# Reading an antibody interface with a flavin oxidoreductase

The starting design is an antibody Fv that sits across helices and neighbouring loops of an Old Yellow Enzyme family NADH:flavin oxidoreductase from Thermoanaerobacter. All structures and outcomes here are computed rather than measured, from predicted complexes assessed where the two proteins meet.

Target sequence, possibly one domain of the enzyme: MLLKEGKIGNIKLKNRIIMLPTVTNLSNEGFVSEREVEYYKRRSKGVSLVIVGASYVNKLGKFFINQIGIDDDDKIEGLKRLSEAIHQNGAKAGIQLAMHNPKYKPSDFTKEQIQGLCTRLCKWSNKGEKGWF

Starting design: VH: EVQLQESGPSLVKPSQTLSLTCSVTGDSIRHHQWSWIRKFPGNKLEYMGYIYSKDGAIYHPSLKSRISITRDTSKNQHYLQLSSVTTEDTATYYCANYGGEYWGEGTLVTVSA VL: DIVLTQSPATLSVTPGDSVSLSCRASQSVGSLLHWYQQKSHESPRLLIKYADTLLSGIPSRFSGSGSGTDFTLSINSVETEDFGMYFCQQTWNNVFTFGGGTKLEIK

Co-folded model of the target and the binder:
Amino acid sequence: MLLKEGKIGNIKLKNRIIMLPTVTNLSNEGFVSEREVEYYKRRSKGVSLVIVGASYVNKLGKFFINQIGIDDDDKIEGLKRLSEAIHQNGAKAGIQLAMHNPKYKPSDFTKEQIQGLCTRLCKWSNKGEKGWF
Amino acid sequence: EVQLQESGPSLVKPSQTLSLTCSVTGDSIRHHQWSWIRKFPGNKLEYMGYIYSKDGAIYHPSLKSRISITRDTSKNQHYLQLSSVTTEDTATYYCANYGGEYWGEGTLVTVSA
Amino acid sequence: DIVLTQSPATLSVTPGDSVSLSCRASQSVGSLLHWYQQKSHESPRLLIKYADTLLSGIPSRFSGSGSGTDFTLSINSVETEDFGMYFCQQTWNNVFTFGGGTKLEIK
Repeated sequence: MLLKEGKIGNIKLKNRIIMLPTVTNLSNEGFVSEREVEYYKRRSKGVSLVIVGASYVNKLGKFFINQIGIDDDDKIEGLKRLSEAIHQNGAKAGIQLAMHNPKYKPSDFTKEQIQGLCTRLCKWSNKGEKGWF
Repeated sequence: EVQLQESGPSLVKPSQTLSLTCSVTGDSIRHHQWSWIRKFPGNKLEYMGYIYSKDGAIYHPSLKSRISITRDTSKNQHYLQLSSVTTEDTATYYCANYGGEYWGEGTLVTVSA
Repeated sequence: DIVLTQSPATLSVTPGDSVSLSCRASQSVGSLLHWYQQKSHESPRLLIKYADTLLSGIPSRFSGSGSGTDFTLSINSVETEDFGMYFCQQTWNNVFTFGGGTKLEIK
């Protein structure tokens, strides 16, 4: 039954095979590298959804030296290229967000930090009907 | 549609700094990573480097001591500076986005006394 | 540096011929190999990225194949607008390099 169509909310999936997120540690200072693109491109064939590993939305969410960041608009081109590579093999793309260090509670963040995260997520999720992520 | 246009001098004297501007229309330059490529006489292409953030760039090792790629988001422009030029730096210089989907028209820069 | 060796250096053909252009890398570049066309007095034009992915707007007579060290650009039934230079480019490491090019010219 894994090859049958599935659904997650309103997202229709061509089969029930999903690549779960893991941190590859392949970025260049939070920026998606070409090696990262190849890593996901190779692993998106035959699956319906690929979830990109935990990507920090601010520096507090960074746990690995070469972890992907989604904390600044400068990172858009790399993330776009990553999602396009996944889409070219027929999979949908998702991204796992890393928002804070375990030492801190959500209440430790300012209103401005939370609003900045929401704005970036909204901007990226609204990129065209096809969506990048 | 993203469009790129190089501008700057077509003639530079040896030992001077070559300075070129890439003007971008159709999107914010923060949404892309930007590169400079040059084509030497004889059709040899060299990828000079790219800028991926305000403070981050990656350069070809042979140029690292004399190249700088920078940007100005308020002008939607990015820049190439190449110091201590010689006649071997004579080439057509292109700006492009990192992925190579968008290219400027190129500008010939001659280094001559 | 990763050296990309393109062959042949020049390929003379008649419109309607089918051709293959070779790019060989000095070490594996996975699938991080891209193909550009450059006609006289024009900027380079990206045809194929990631070895085999044709860009939107590029004619379907162009195709790419290969992985690792050996890559091929194929043109099925060459048209008069296809004549010019073809370059491969690798992006495997931070020092991106181009091949020396293949000139496709009319016989």

H: and L: mark the antibody's heavy and light chains, and residues without a prefix belong to the target. Numbering runs sequentially along each chain, not by an antibody scheme.

In the heavy chain, CDR-H2 lies against F31, while H:R30 and H:R71 form salt bridges in the acidic patch of D72 and D74. The light chain covers the helix from E34 to K41, with L:W92 against R35 and L:D52 paired with K41. The chains meet around E34.

## Around R81, E77 and E34

H:E101 forms a salt bridge with R81, while the framework residue L:K49 puts a like charge near that arginine. What does H:E101->Q/L:K49->Y do?

Prediction: The mutant ranks far worse than the starting design, which remains the reference, the best design so far. It cannot be placed reliably on the target, so contacts offer no explanation. Either the lost charges or the tyrosine's bulk could be responsible.

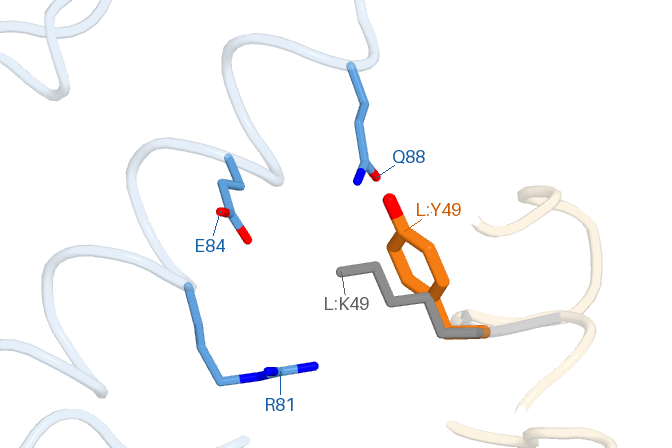
L:K49->Y is overlaid on the reference pose near R81, E84 and Q88, with the old side chain gray, the new one orange and target residues blue. Dashes in these pictures mark polar contacts in a single prediction; the description keeps to bonds found in a majority of the models.

H:Q33 makes a backbone hydrogen bond to E77, and H:G99 only grazes E77 and R81. How does H:Q33->E/H:G99->S fare?

Prediction: It ranks worse, and the antibody sits differently. H:E33 now forms a salt bridge with R35 and hydrogen bonds to S33 and the backbone of E34 and R35, but lies near the negative charge of E34. H:S99 also bonds to E34. These new contacts apparently do not make up for leaving the original arrangement.

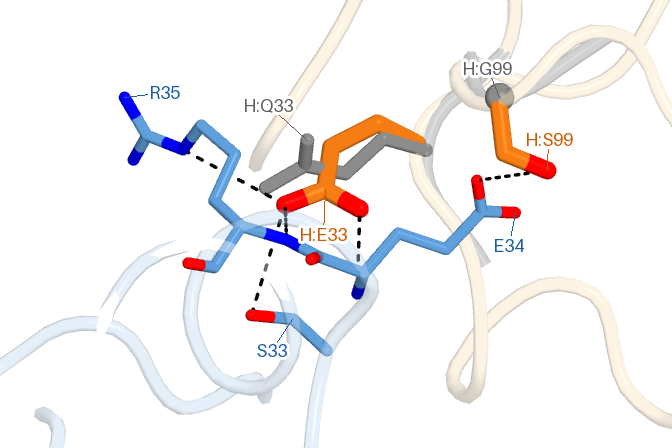
H:Q33->E/H:G99->S appears near S33, E34 and R35, with the old binder overlaid on the mutant's pose.

L:L32 rests against E34 and E38, and L:T91 both touches E34 and hydrogen-bonds to it. What follows from L:L32->E/L:T91->N?

Prediction: This pair ranks far worse, with no dependable binding geometry. A glutamate placed between target glutamates would plausibly be repelled, though the asparagine may also contribute.

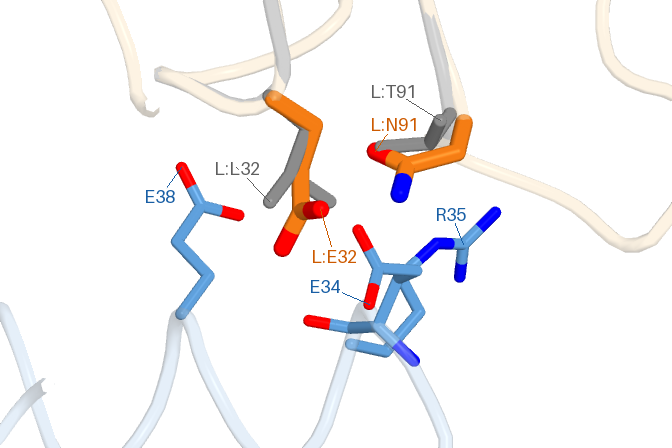
L:L32->E/L:T91->N is overlaid on the reference pose beside E34, R35 and E38.

## The F31 loop and neighbouring helices

H:Y52 lies against F31 and hydrogen-bonds to E29, while H:E101 pairs with R81. Where does H:Y52->W/H:E101->D land?

Prediction: It ranks about the same, and the reference stays. The tryptophan leans on E29 without the hydrogen bond, and the shorter aspartate gives up R81 and sits near the like-charged E77. H:G99 gains a backbone hydrogen bond to E77, while H:R30 loses its bridge to D74. The pairing of H:E101 with R81 therefore seems dispensable.

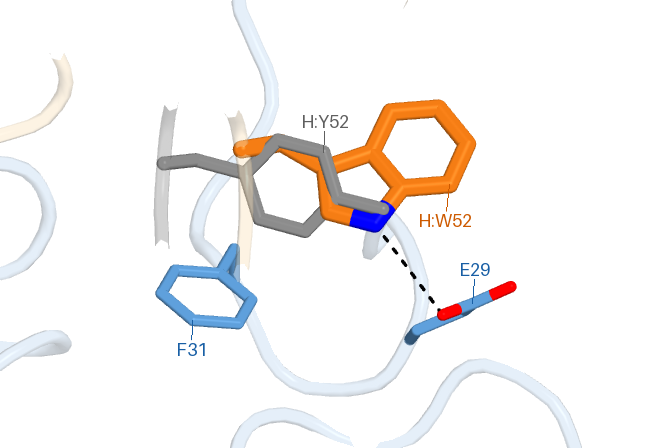
H:Y52->W is shown with E29 and F31.

H:Q33 has its backbone bond to E77, and L:T53 touches Q88. What happens with H:Q33->L/L:T53->A?

Prediction: The mutant ranks far worse, and its placement is too uncertain to read contacts from. Leucine may suit the acidic surroundings of E77 poorly, but the trimmed threonine cannot be ruled out.

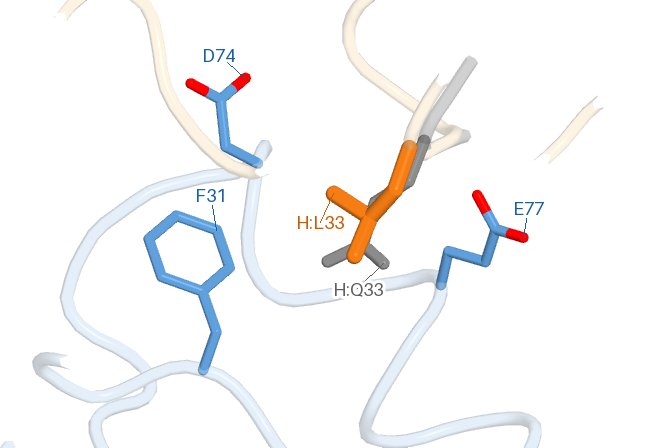
H:Q33->L is shown with F31, D74 and E77.

H:N97 makes only glancing contact with E77, while L:L32 sits against E34 and E38. How does H:N97->F/L:L32->F compare?

Prediction: With both phenylalanines, the design ranks far worse and yields no trustworthy complex. One or both rings may need more room than these sites offer.

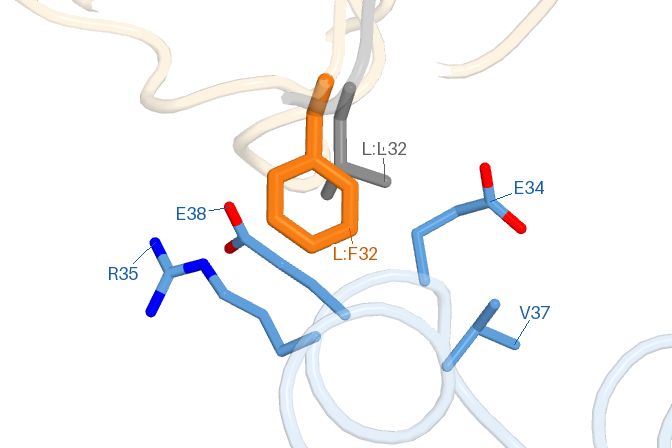
L:L32->F is overlaid on the reference pose near E34, R35, V37 and E38.

H:G56 has no consistent contact with the target. H:Y98 lies against E34 and R81 and hydrogen-bonds to E34. What comes of H:G56->K/H:Y98->F?

Prediction: This mutant ranks better and becomes the reference. H:K56 forms a salt bridge with E29 and touches F31, while H:Y52 loses its bond to E29. H:F98 keeps the ring contacts with E34 and R81 without the hydroxyl. The new charge pair is a likely source of the gain, although neither mutation is tested alone.

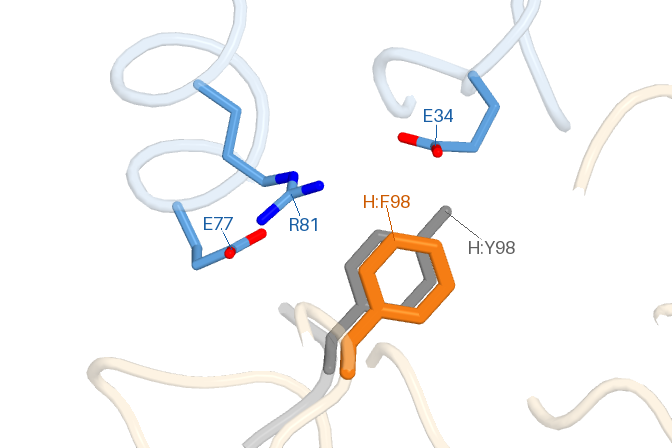
H:Y98->F is shown with E34, E77 and R81.

## The light chain along the E34 helix

In the new reference, L:L32 contacts E34, R35 and E38, and L:T91 still bonds to E34. What is the effect of L:L32->R/L:T91->S?

Prediction: It ranks far worse, with no reliable placement. Arginine complements the nearby glutamates in charge but may be too long for the site. Serine keeps a hydroxyl but lacks the methyl group that may help threonine fit.

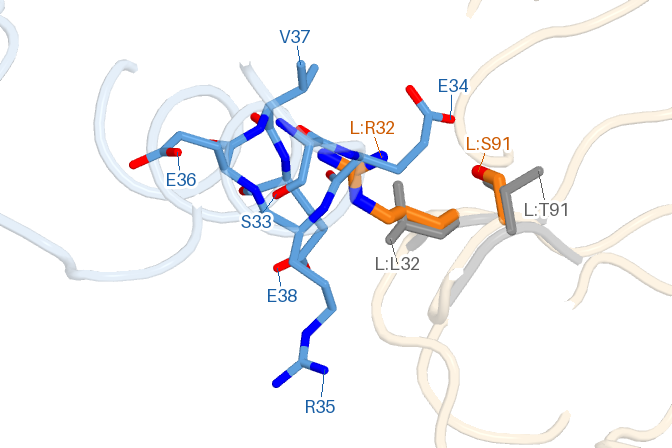
L:L32->R/L:T91->S is overlaid on the reference pose along S33 to E38.

L:L32 holds those same helix contacts, while L:N94 just brushes N28. How does L:L32->Y/L:N94->K rank?

Prediction: Far worse, and again the binding geometry is unresolved. Crowding at L:32 would fit the phenylalanine and arginine results, though the added lysine is another possible cause.

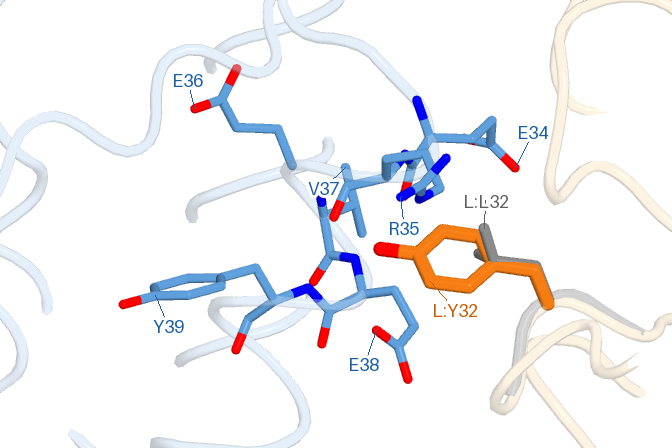
L:L32->Y is overlaid on the reference pose along E34 to Y39.

## CDR-H2, CDR-L2 and their neighbours

H:Y52 now simply rests on F31, and H:G99 makes no lasting target contact. What does H:Y52->F/H:G99->S bring?

Prediction: The pair ranks better and is carried forward as the reference. H:F52 stays on F31, and H:S99 only skims E77 and R81. Elsewhere, the H:Q33 side chain gains a hydrogen bond to E77 and L:K49 pairs with E84, although H:E101 also nears that like charge.

The tyrosine hydroxyl, already parted from E29, seems expendable, and the benefit may come from small adjustments across the interface. The same serine was part of a worse-ranking mutant with H:Q33->E, which shows why a pair's result cannot be assigned to each member.

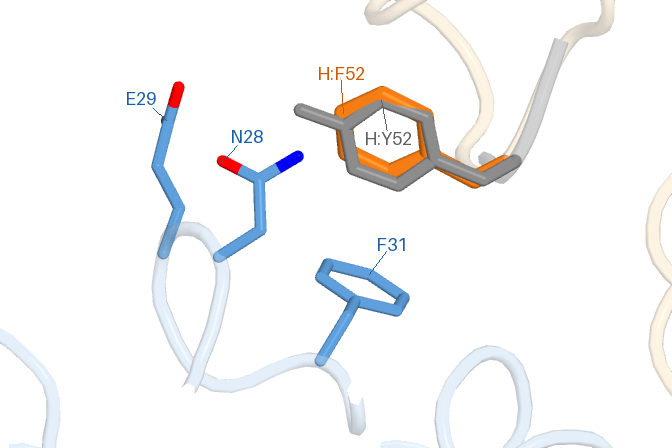
H:Y52->F is shown with N28, E29 and F31.

H:F52 touches F31, while L:Y50 lies across E34, V37 and K41 and hydrogen-bonds to E34. What about H:F52->M/L:Y50->F?

Prediction: This one ranks worse. Methionine reaches N28 as well as F31, but L:F50 keeps only V37 and K41, and H:Q33 returns to a backbone bond with E77. This tyrosine's hydroxyl has a target partner, so removing it may be costly, as may losing the ring at H:52.

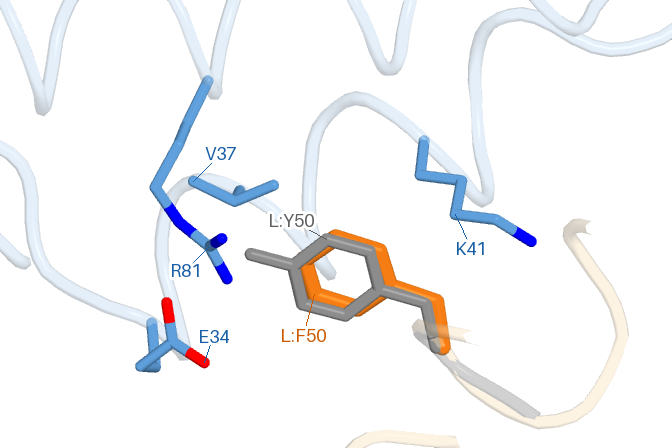
L:Y50->F is shown with E34, V37, K41 and R81.

Starting again with H:F52 on F31 and L:Y50 on E34, V37 and K41, where does H:F52->L/L:Y50->R fall?

Prediction: It ranks far worse, and no credible arrangement emerges. Both rings are gone, and arginine would bring positive charge near K41 and R81. Either change could disrupt the fit.

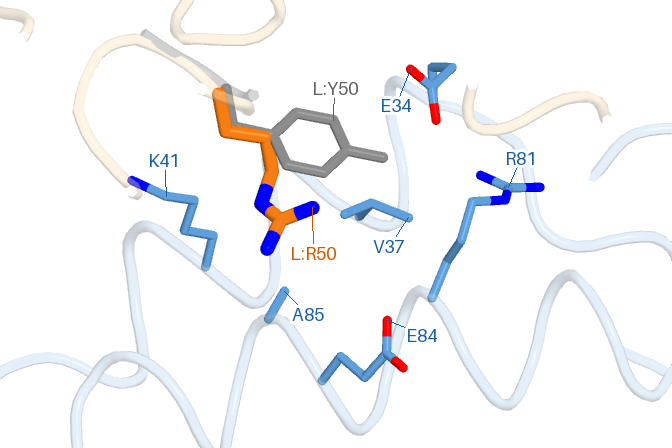
L:Y50->R is overlaid on the reference pose among E34, V37, K41, R81, E84 and A85.

## Where the chains meet the helices

L:L32 sits against E34, R35 and E38, with L:T91 bonded to E34. How does L:L32->F/L:T91->N turn out?

Prediction: The mutant ranks far worse and lacks a well-defined position on the target. Each mutation has fared similarly with another partner, which suggests tight shape requirements around E34 without isolating either one.

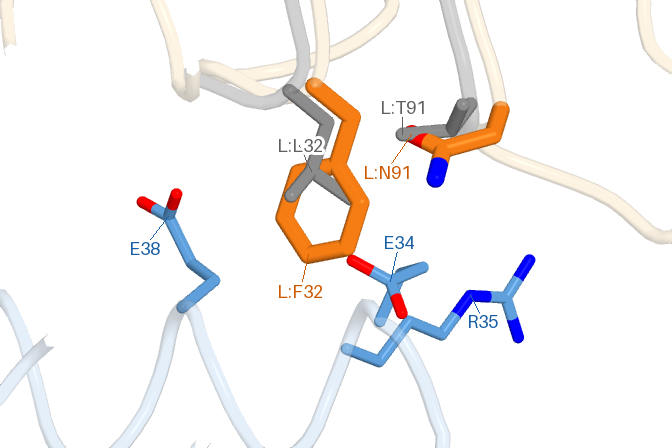
L:L32->F/L:T91->N is shown with E34, R35 and E38.

H:F98 contacts E34 and R81, and L:S31 makes a backbone hydrogen bond to E38. What results from H:F98->V/L:S31->E?

Prediction: It ranks worse. L:E31 keeps the backbone bond, touches R42 and forms salt bridges with K41 and K45, though it sits near the negative E38. H:V98 has no stable target contact. Hydrogen bonds appear from H:H31 to K127 and from H:S99 to E77, but H:Q33 loses its bond to E77 and L:K49 its bridge to E84. The new charge pairs seem unable to offset the lost ring and these other costs.

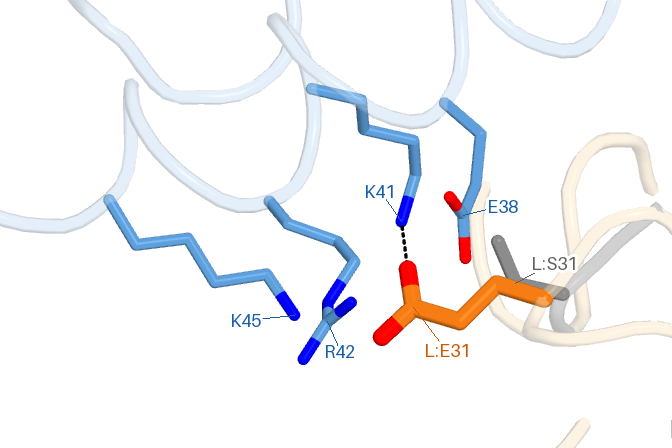
L:S31->E is shown with E38, K41, R42 and K45.

H:Q33 touches and hydrogen-bonds to E77, while H:F98 lies against E34 and R81. How does H:Q33->S/H:F98->L do?

Prediction: The design ranks worse. Serine still bonds to E77, but leucine hardly reaches E34 and R81. L:Y50 lets go of E34 and L:K49 loses its bridge to E84, while hydrogen bonds form from L:T53 to K41 and from L:N94 to N28. As with valine, a smaller aliphatic side chain at H:98 appears unable to fill the ring's place.

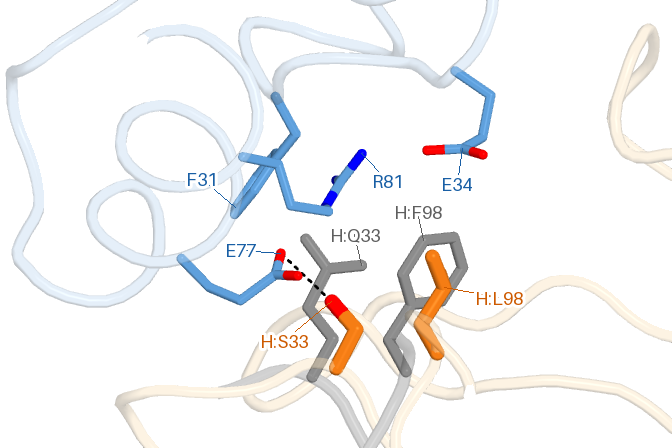
H:Q33->S/H:F98->L is shown with F31, E34, E77 and R81.

## Beside F31 and E34

H:S53 rests against F31 and D74, and L:T91 touches and bonds to E34. What does H:S53->A/L:T91->E change?

Prediction: It ranks far worse, leaving no dependable complex to inspect. Repulsion between the new glutamate and E34 is a plausible cause, although the loss of the serine hydroxyl may matter too.

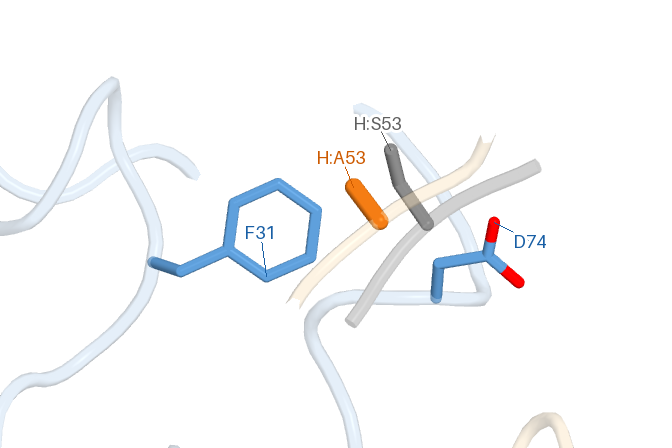
H:S53->A is shown with F31 and D74.

With H:S53 against F31 and D74, and L:L32 against E34, R35 and E38, how does H:S53->R/L:L32->V compare?

Prediction: It ranks about level with the reference and is not carried forward. H:R53 stays on F31 and forms a salt bridge with E29, while H:K56 loses its close packing with E29 and H:E101 pairs with K80. Valine keeps E34 and E38 but not R35. A compact aliphatic residue seems tolerable at L:32, though a gain at one site could mask a loss at the other.

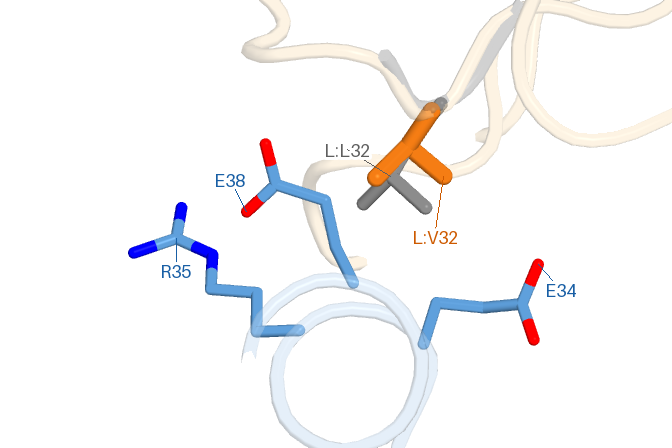
L:L32->V is shown with E34, R35 and E38.

## The whole interface

The best design overall carries H:Y52->F/H:G56->K/H:Y98->F/H:G99->S, with the light chain unchanged. It ranks far better than the start, and its interface is predicted with moderate confidence.

Final design: VH: EVQLQESGPSLVKPSQTLSLTCSVTGDSIRHHQWSWIRKFPGNKLEYMGYIFSKDKAIYHPSLKSRISITRDTSKNQHYLQLSSVTTEDTATYYCANFSGEYWGEGTLVTVSA VL: DIVLTQSPATLSVTPGDSVSLSCRASQSVGSLLHWYQQKSHESPRLLIKYADTLLSGIPSRFSGSGSGTDFTLSINSVETEDFGMYFCQQTWNNVFTFGGGTKLEIK

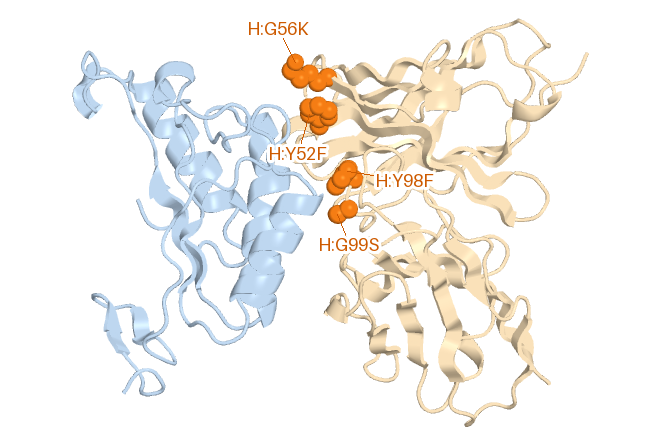
The final complex shows the target in pale blue and the binder in pale orange, with side chains that differ from the start as orange spheres.

Because every mutant combines mutations, the preferences of single positions are inferences. Around E34, the predictions favor an aromatic ring at H:98 that also reaches R81, a compact aliphatic side chain at L:32, and hydrogen bonds from threonine at L:91 and tyrosine at L:50. At the loop, they favor phenylalanine at H:52 against F31 and lysine at H:56 paired with E29. Near E77, they favor a neutral polar glutamine at H:33, with room for serine at H:99. Salt bridges from H:R30, H:R71, L:K49 and L:D52 surround these contacts.

The predictions disfavor large or charged residues at L:32, replacements for L:T91, and smaller aliphatic residues at H:98. Added salt bridges look most promising where the existing packing and pose are preserved.